User: The target is a DUF488 domain-containing protein from Euryarchaeota: MKSIYSIGTSEKSAEEFFNLLKESNITKIIDIRRHNTSQLAGFSKKDDLRYFLKEICNAEYEHETSIATPETLLNKYKKDRDWAYYEKEFNKLLRDPSLKTTYNKMLEDKHTICLLCSENKPDKCHRRLILEYIKNNIQDIKIIHLMKK
The starting minibinder is: SARRRRRRLEFIAALRRLLAKVKAKRKKRKKKGKNDKKKKEKDERLYKLIKRILKEAERKQKEEEKKEKEEED

In silico complex, binder last:
């Protein structure tokens, strides 16, 4: 059974963030944020994060926008914080047959993969919706959400 | 704890290696004089960011070492 991890950048120092990745032997980050050039922590800007990941974790970085929140849905959620609506609409998007290629790429990847988004907890984050969709509809996987202890 | 201390030391070592690589890149660019202004600004921002993160980790390491000495009493 393949394990797929997730992590959020919020509420973590750079040290805490990278140690979580190292402890789980993550070798590839898949960034599922729509926008990855502006972060409060600073270390999670695309180009900086790539350098840190390579040097600290010997890990690869990819940005996968096909499973990032579409711009309109993202802007609406930022405004009204309506998770029930967001969840419903994002789950519809995950059923797009064109995404099977993306899911299979992740499942066939030899790397230990971790999905990255901004939210601290997975509860109201598309990283959880993606992994649960894969587990329930594509292939059984072990889902591991990396959190500070 | 010894485990947290060891992890922090490894993190510090990795950052020092990265800082050295960025320093070398900056020196090479100054010699050639062929640098895009935006690339110079990006490298300088990264250098400062690494130094800030490194300084914080080193500070926490010193605090942890002091705490361990106090627990030996």
């Amino acid at each position: 059974m393949k394990s797929i991890y997730s992590i959020g950048t919020s509420e973590k120092s750079a040290e805490e963030f990278f140690n979580l990745l190292k402890e789980s032997n993550i070798t590839k980050i898949i960034d599922i944020r729509r926008h990855n050039t502006s972060q409060l922590a600073g270390f999670s800007k695309k180009d900086d994060l790539r350098y840190f990941l390579k040097e600290i974790c010997n890990a690869e970085y990819e940005h996968e926008t096909s499973i990032a929140t579409p711009e309109t849905l993202l802007n609406k959620y930022k405004k009204d914080r309506d998770w029930a609506y967001y969840e419903k609409e994002f789950n519809k998007l995950l059923r797009d047959p064109s995404l099977k290629t993306t899911y299979n790429k992740m499942l066939e990847d030899k790397h230990t993969i971790c999905l990255l988004c901004s939210e601290n907890k997975p509860d109201k984050c598309h990283r959880r919706l993606i992994l649960e969709y894969i587990k329930n509809n594509i292939q059984d996987i072990k889902i591991i959400h990396l959190m500070k202890k | 704890s010894a485990r947290r201390r060891r992890r922090r030391l490894e993190f510090i070592a990795a950052l020092r290696r990265l800082l050295a690589k960025v320093k070398a890149k900056r020196k090479k660019r100054k010699k050639k004089g062929k640098n895009d202004k935006k690339k110079k600004e990006k490298d300088e921002r990264l250098y400062k960011l690494i130094k800030r993160i490194l300084k914080e980790a080193e500070r926490k390491q010193k605090e942890e070492e002091k705490k361990e000495k106090e627990e030996e009493d």

Reply: All structures and binding outcomes here come from computed models of the complex rather than from measurements.

User: In the binder, L15 touches target F52, R17 pairs with target E55, and L49 touches target D48 and F52. If we make L15Y, R17L and L49F, do we lose affinity?

Reply: Yes, predicted affinity falls sharply, and no reliable pose emerges. Two larger rings may crowd target F52 while a salt bridge is removed, but these effects cannot be separated.

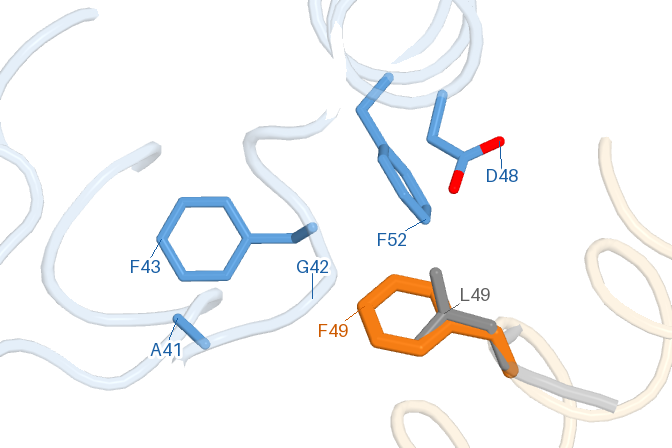
L49F is overlaid on the earlier pose near target F43, D48 and F52, with the old side chain gray, the new orange and target residues blue. Only one of the repeated predictions is pictured each time, with dashes for its possible hydrogen bonds; the text goes by what most predictions agree on, which may be fewer bonds.

User: Binder R8 and E10 form salt bridges with target E15 and K22, and binder I50 meets target F52. How would binding shift with R8N, E10Q and I50L?

Reply: It would likely weaken greatly. The binder has no convincing placement, perhaps partly because neutral amides cannot replace the charge pairs.

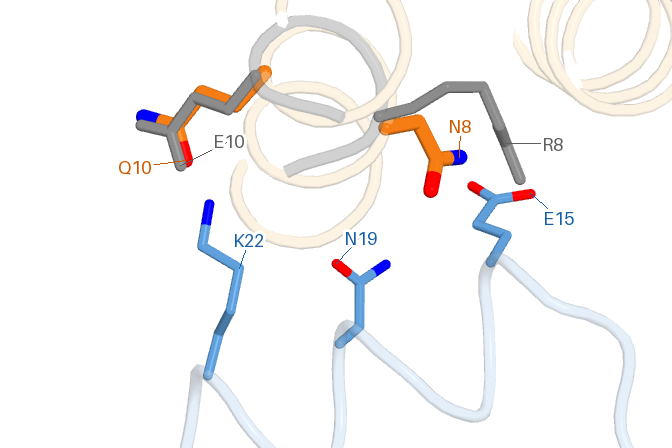
R8N and E10Q are shown with target E15, N19 and K22.

User: Should L15R alone, replacing a first-helix contact with target F52, bind worse than the running best?

Reply: Yes, it is predicted to be far worse, with no dependable pose. Burying a charge beside that aromatic ring is probably costly.

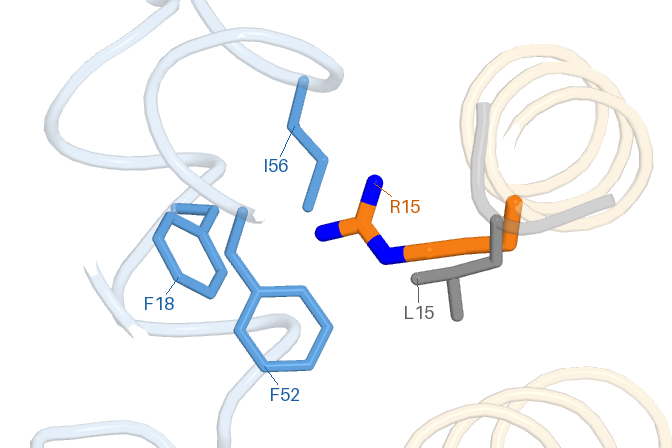
L15R is overlaid on the earlier pose near target F18, F52 and I56.

User: Binder E10, A14 and R17 contact target K22, I56 and E55, respectively. Do E10P, A14F and R17M cost affinity?

Reply: Yes, modelled affinity drops steeply. Both salt bridges vanish, the phenylalanine only grazes target K22, and other first-helix contacts disappear. Proline may distort that helix, though it is not tested alone.

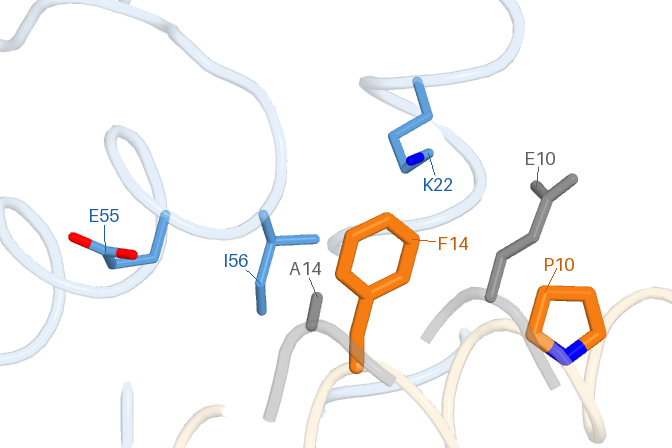
A14F and E10P are shown with target K22, E55 and I56.

User: I53, on the binder's second helix, rests against target A14 and F52. How would binding shift with I53W?

Reply: It would probably strengthen, making this the running best. Tryptophan keeps both contacts and adds target F18 and F43. Its broad ring seems to fill this aromatic patch well enough to outweigh contacts lost by binder E10, A14 and L15.

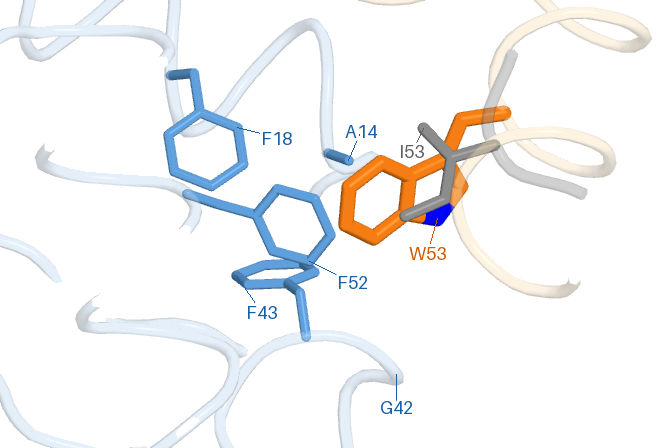
I53W is shown with target A14, F18, F43 and F52.

User: Binder I50 leans on target F52. Should the I50L variant bind worse than the running best?

Reply: Yes, it is expected to bind worse. Leucine still touches target F52, but binder L18 no longer does. The different branching may disturb how the two helices share that ring.

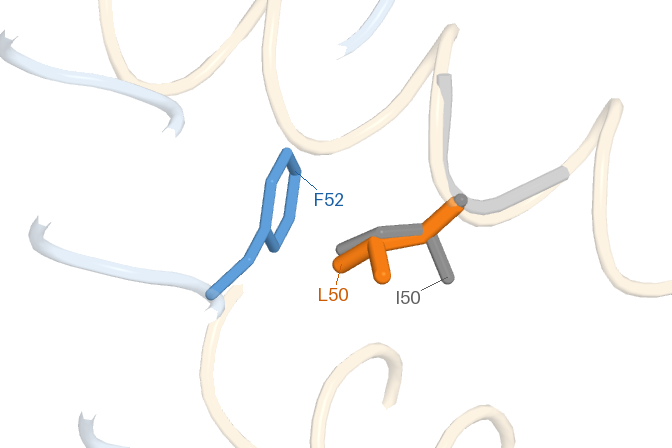
I50L is shown with target F52.

User: N35, in the binder's loop, makes no lasting target contact. If we make N35K, do we lose affinity?

Reply: No, predicted affinity is kept. Lysine finds no steady partner either, which probably explains it. The running best is unchanged.

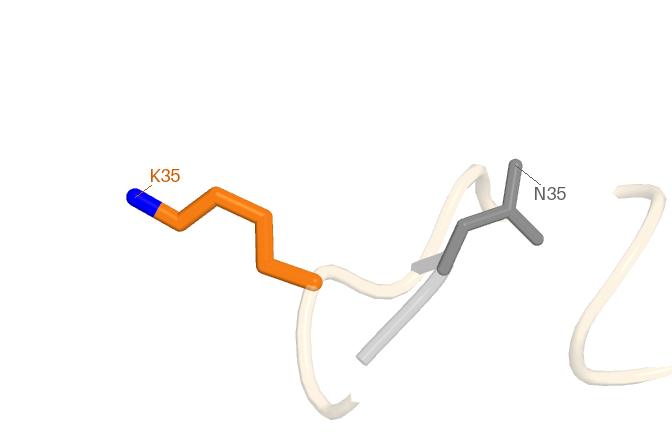
N35K is shown with no target residue close enough to draw.

User: Binder L18 touches target Y51, F52, E55 and I56. Binder K21 pairs with target E55, and binder R45 with target D48, beside target K45. How would binding respond to L18F, K21R and R45E?

Reply: It would likely weaken severely, with no trustworthy pose. Glutamate may repel target D48, and the new ring may not fit where leucine does.

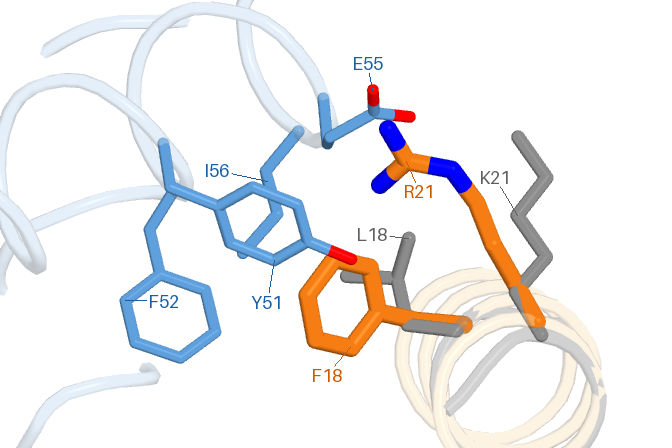
L18F and K21R are overlaid on the earlier pose near target Y51, F52, E55 and I56.

User: Binder F11 lies against target A14 and E15, while binder R17 and A57 brush target E55 and E15. Should F11T, R17K and A57N bind worse than the running best?

Reply: Yes, far worse in the prediction, which cannot place the binder reliably. Losing the ring's broad surface is one plausible contributor.

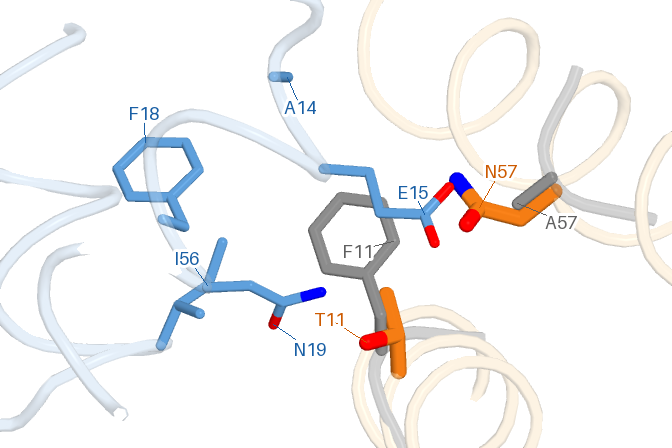
F11T and A57N are overlaid on the earlier pose near target A14, E15, F18 and I56.

User: Binder R17 skims target E55, while binder K21 and R45 pair with target E55 and D48. Do we lose affinity with R17K, K21Y and R45Y?

Reply: Yes, computed affinity falls a long way. Binder K17 pairs with target E55 and binder Y21 meets target Y51, but binder Y45 only brushes target Q39 and G42. The new contacts apparently cannot replace the original charge pairs.

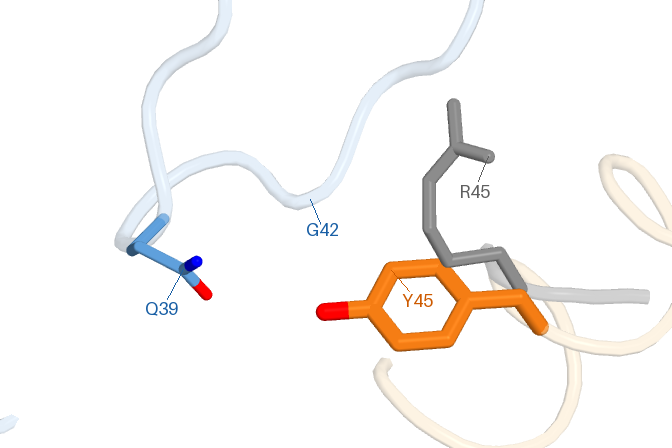
R45Y is shown near target Q39 and G42, with the old binder overlaid on the new pose.

User: How would binding shift if binder I50, against target F52, took on I50M?

Reply: It would probably not shift, so isoleucine stays. Methionine keeps the contact, and its flexible chain may adapt where leucine's forked end cannot.

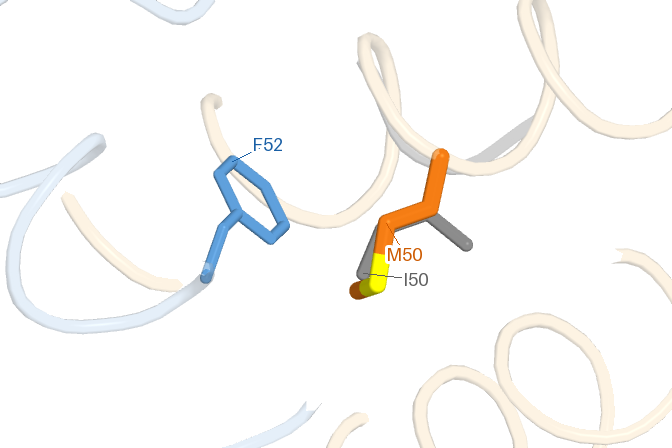
I50M is shown with target F52.

User: Binder R45 pairs with target D48 but also lies against the like-charged target K45. Should R45A bind worse than the running best?

Reply: Yes, it should bind worse. Alanine makes no stable contact, and binder L46 loses target D48, although binder E10, A14 and K21 gain contacts. Arginine's salt bridge and packing seem to outweigh any repulsion.

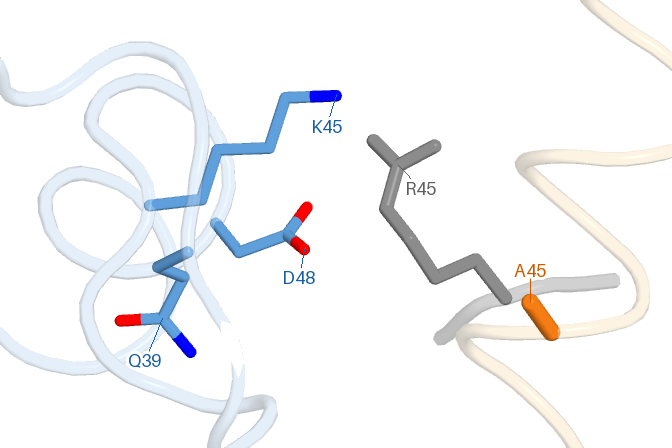
R45A is shown with target Q39, K45 and D48.

User: Binder L46 touches target D48, Y51 and F52. If we make L46V, does affinity fall?

Reply: No, modelled affinity holds, and the running best stands. Valine loses target D48 but keeps both aromatic contacts, which probably matter more here.

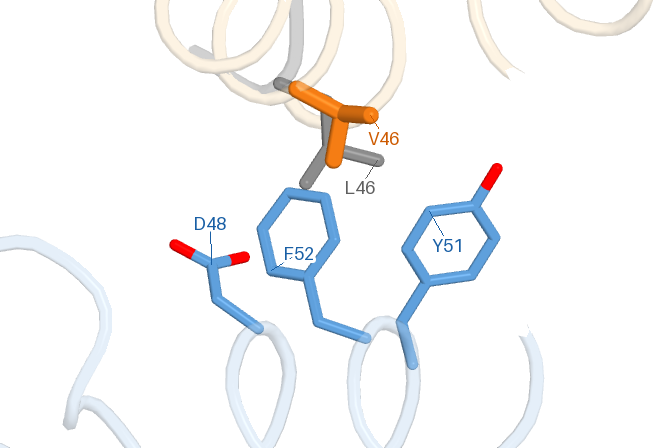
L46V is shown with target D48, Y51 and F52.

User: Binder R7 pairs with target E23, while E41 and K42 on the binder's second helix have no steady partners. How would binding shift with R7M, E41R and K42F?

Reply: It would probably strengthen, and all three join I53W in the running best. Methionine lies against target N19 and E23, phenylalanine against target D47 and D48, and arginine makes no lasting contact. Binder F11 loses target A14, and binder L46 loses target D48. Added packing may explain the gain, but no single substitution can be credited.

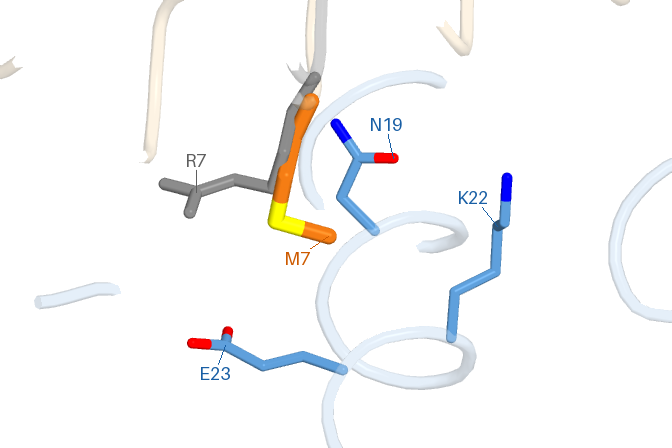
R7M is shown with target N19, K22 and E23.

User: Binder L18 touches target Y51, F52 and E55, while binder A14 and E71 have no stable contacts. Should A14T, L18V and E71Q bind worse than the running best?

Reply: No, predicted binding is about the same, and they are not adopted. Valine loses target F52 and glutamine stays unengaged. Threonine reaches target I56 and binder L46 regains target D48, possibly compensating.

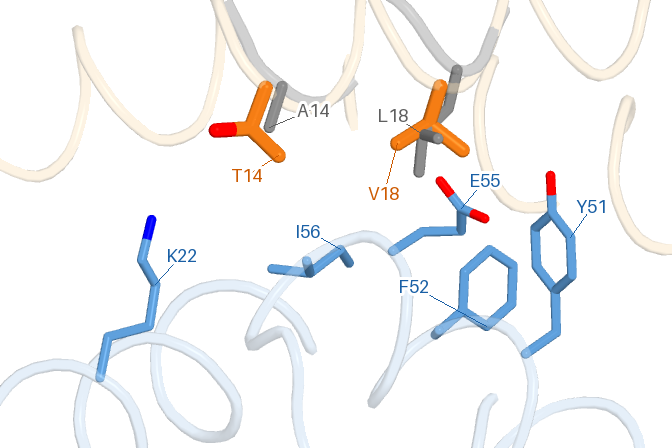
L18V and A14T are shown with target Y51, F52, E55 and I56.

User: Binder R8 and R45 pair with target E15 and D48, and binder F11 touches target E15 and I56. Do R8K, F11Y and R45K lose affinity?

Reply: Yes, the predicted loss is large. Neither lysine keeps its salt bridge, and tyrosine retains only target E15. Arginine's reach and hydrogen-bonding geometry may matter beyond its charge, though the added hydroxyl could also contribute.

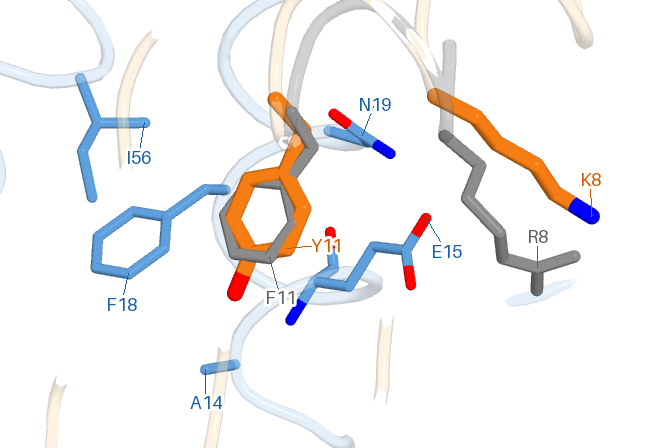
F11Y and R8K are shown with target A14, E15, F18 and I56.

User: Binder A14 has no steady partner. How would binding shift with A14T alone?

Reply: It would probably stay level, so alanine remains. Threonine touches target I56, while binder R17 loses its hydrogen bond to the backbone of target E55, perhaps an even trade.

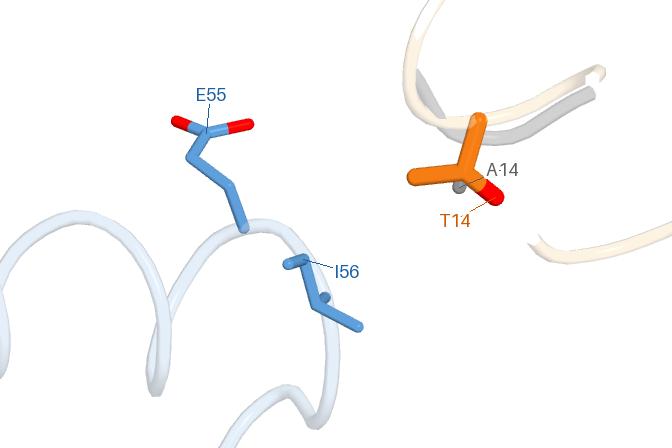
A14T is shown with target E55 and I56.

User: Binder W53 nestles against target A14, F18, F43 and F52. Should W53D bind worse than the running best?

Reply: Yes, it is expected to be far worse. Aspartate only grazes target A14 and F52, and binder F42 and R45 lose packing against target D48, despite some first-helix gains. A small, charged group probably suits this nonpolar patch poorly.

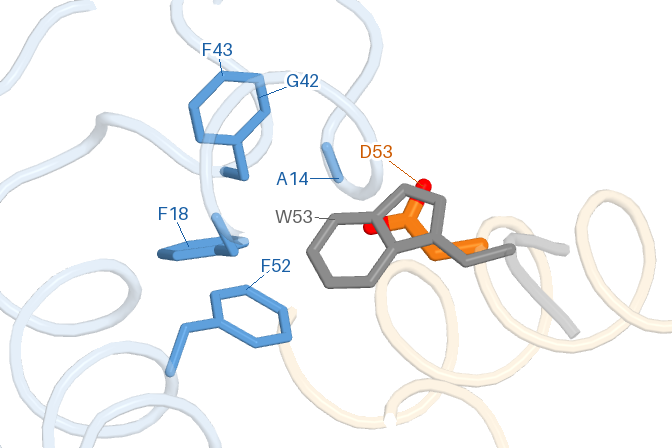
W53D is shown with target A14, F18, F43 and F52.

User: K25, on the binder's first helix, now has no lasting target contact. If we make K25R, do we lose affinity?

Reply: No, computed affinity is kept. Arginine brushes target Y51, probably too lightly to help, and binder R17 loses its hydrogen bond to target E55. The substitution is not carried forward.

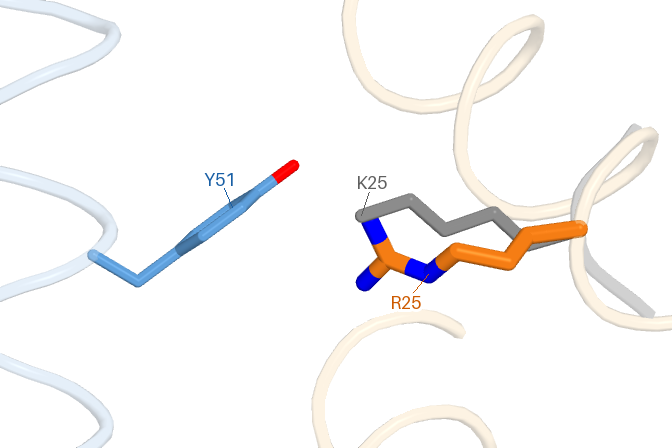
K25R is shown with target Y51.

User: Which design is best overall?

Reply: The best predicted binder, with a confidently modelled interface, carries R7M, E41R, K42F and I53W: SARRRRMRLEFIAALRRLLAKVKAKRKKRKKKGKNDKKKKRFDERLYKLIKRWLKEAERKQKEEEKKEKEEED

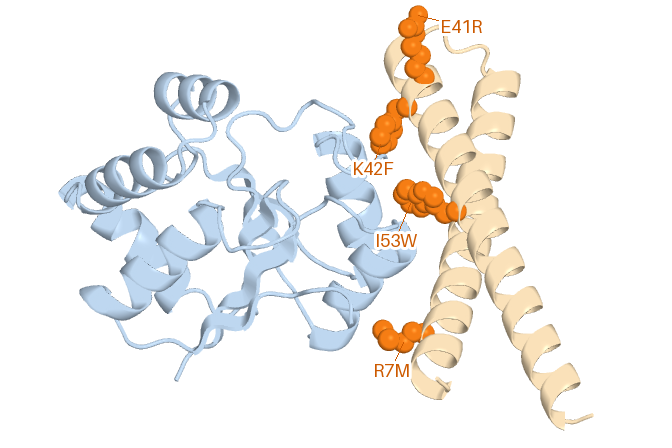
The final complex shows the target pale blue and the binder pale orange, with side chains changed from the start as orange spheres.

User: What does this target want from a binder?

Reply: The predictions favor a large aromatic at binder position 53, against target A14, F18, F43 and F52. Aliphatic side chains at binder 18, 46, 49 and 50 surround target F52. Shape matters there: valine is tolerated at 46, and methionine fares better than leucine at 50.

Around that core, they favor binder R45 paired with target D48. Evidence from combined substitutions also supports binder R8 and K21 facing target E15 and E55, and packing from binder M7, F11 and F42.

They disfavor charge at binder 15 or 53 and shortening binder R45 to alanine. Less certainly, they argue against proline in the first helix, extra rings at binder 15, 18 or 49, and lysine in place of the arginines at 8 and 45.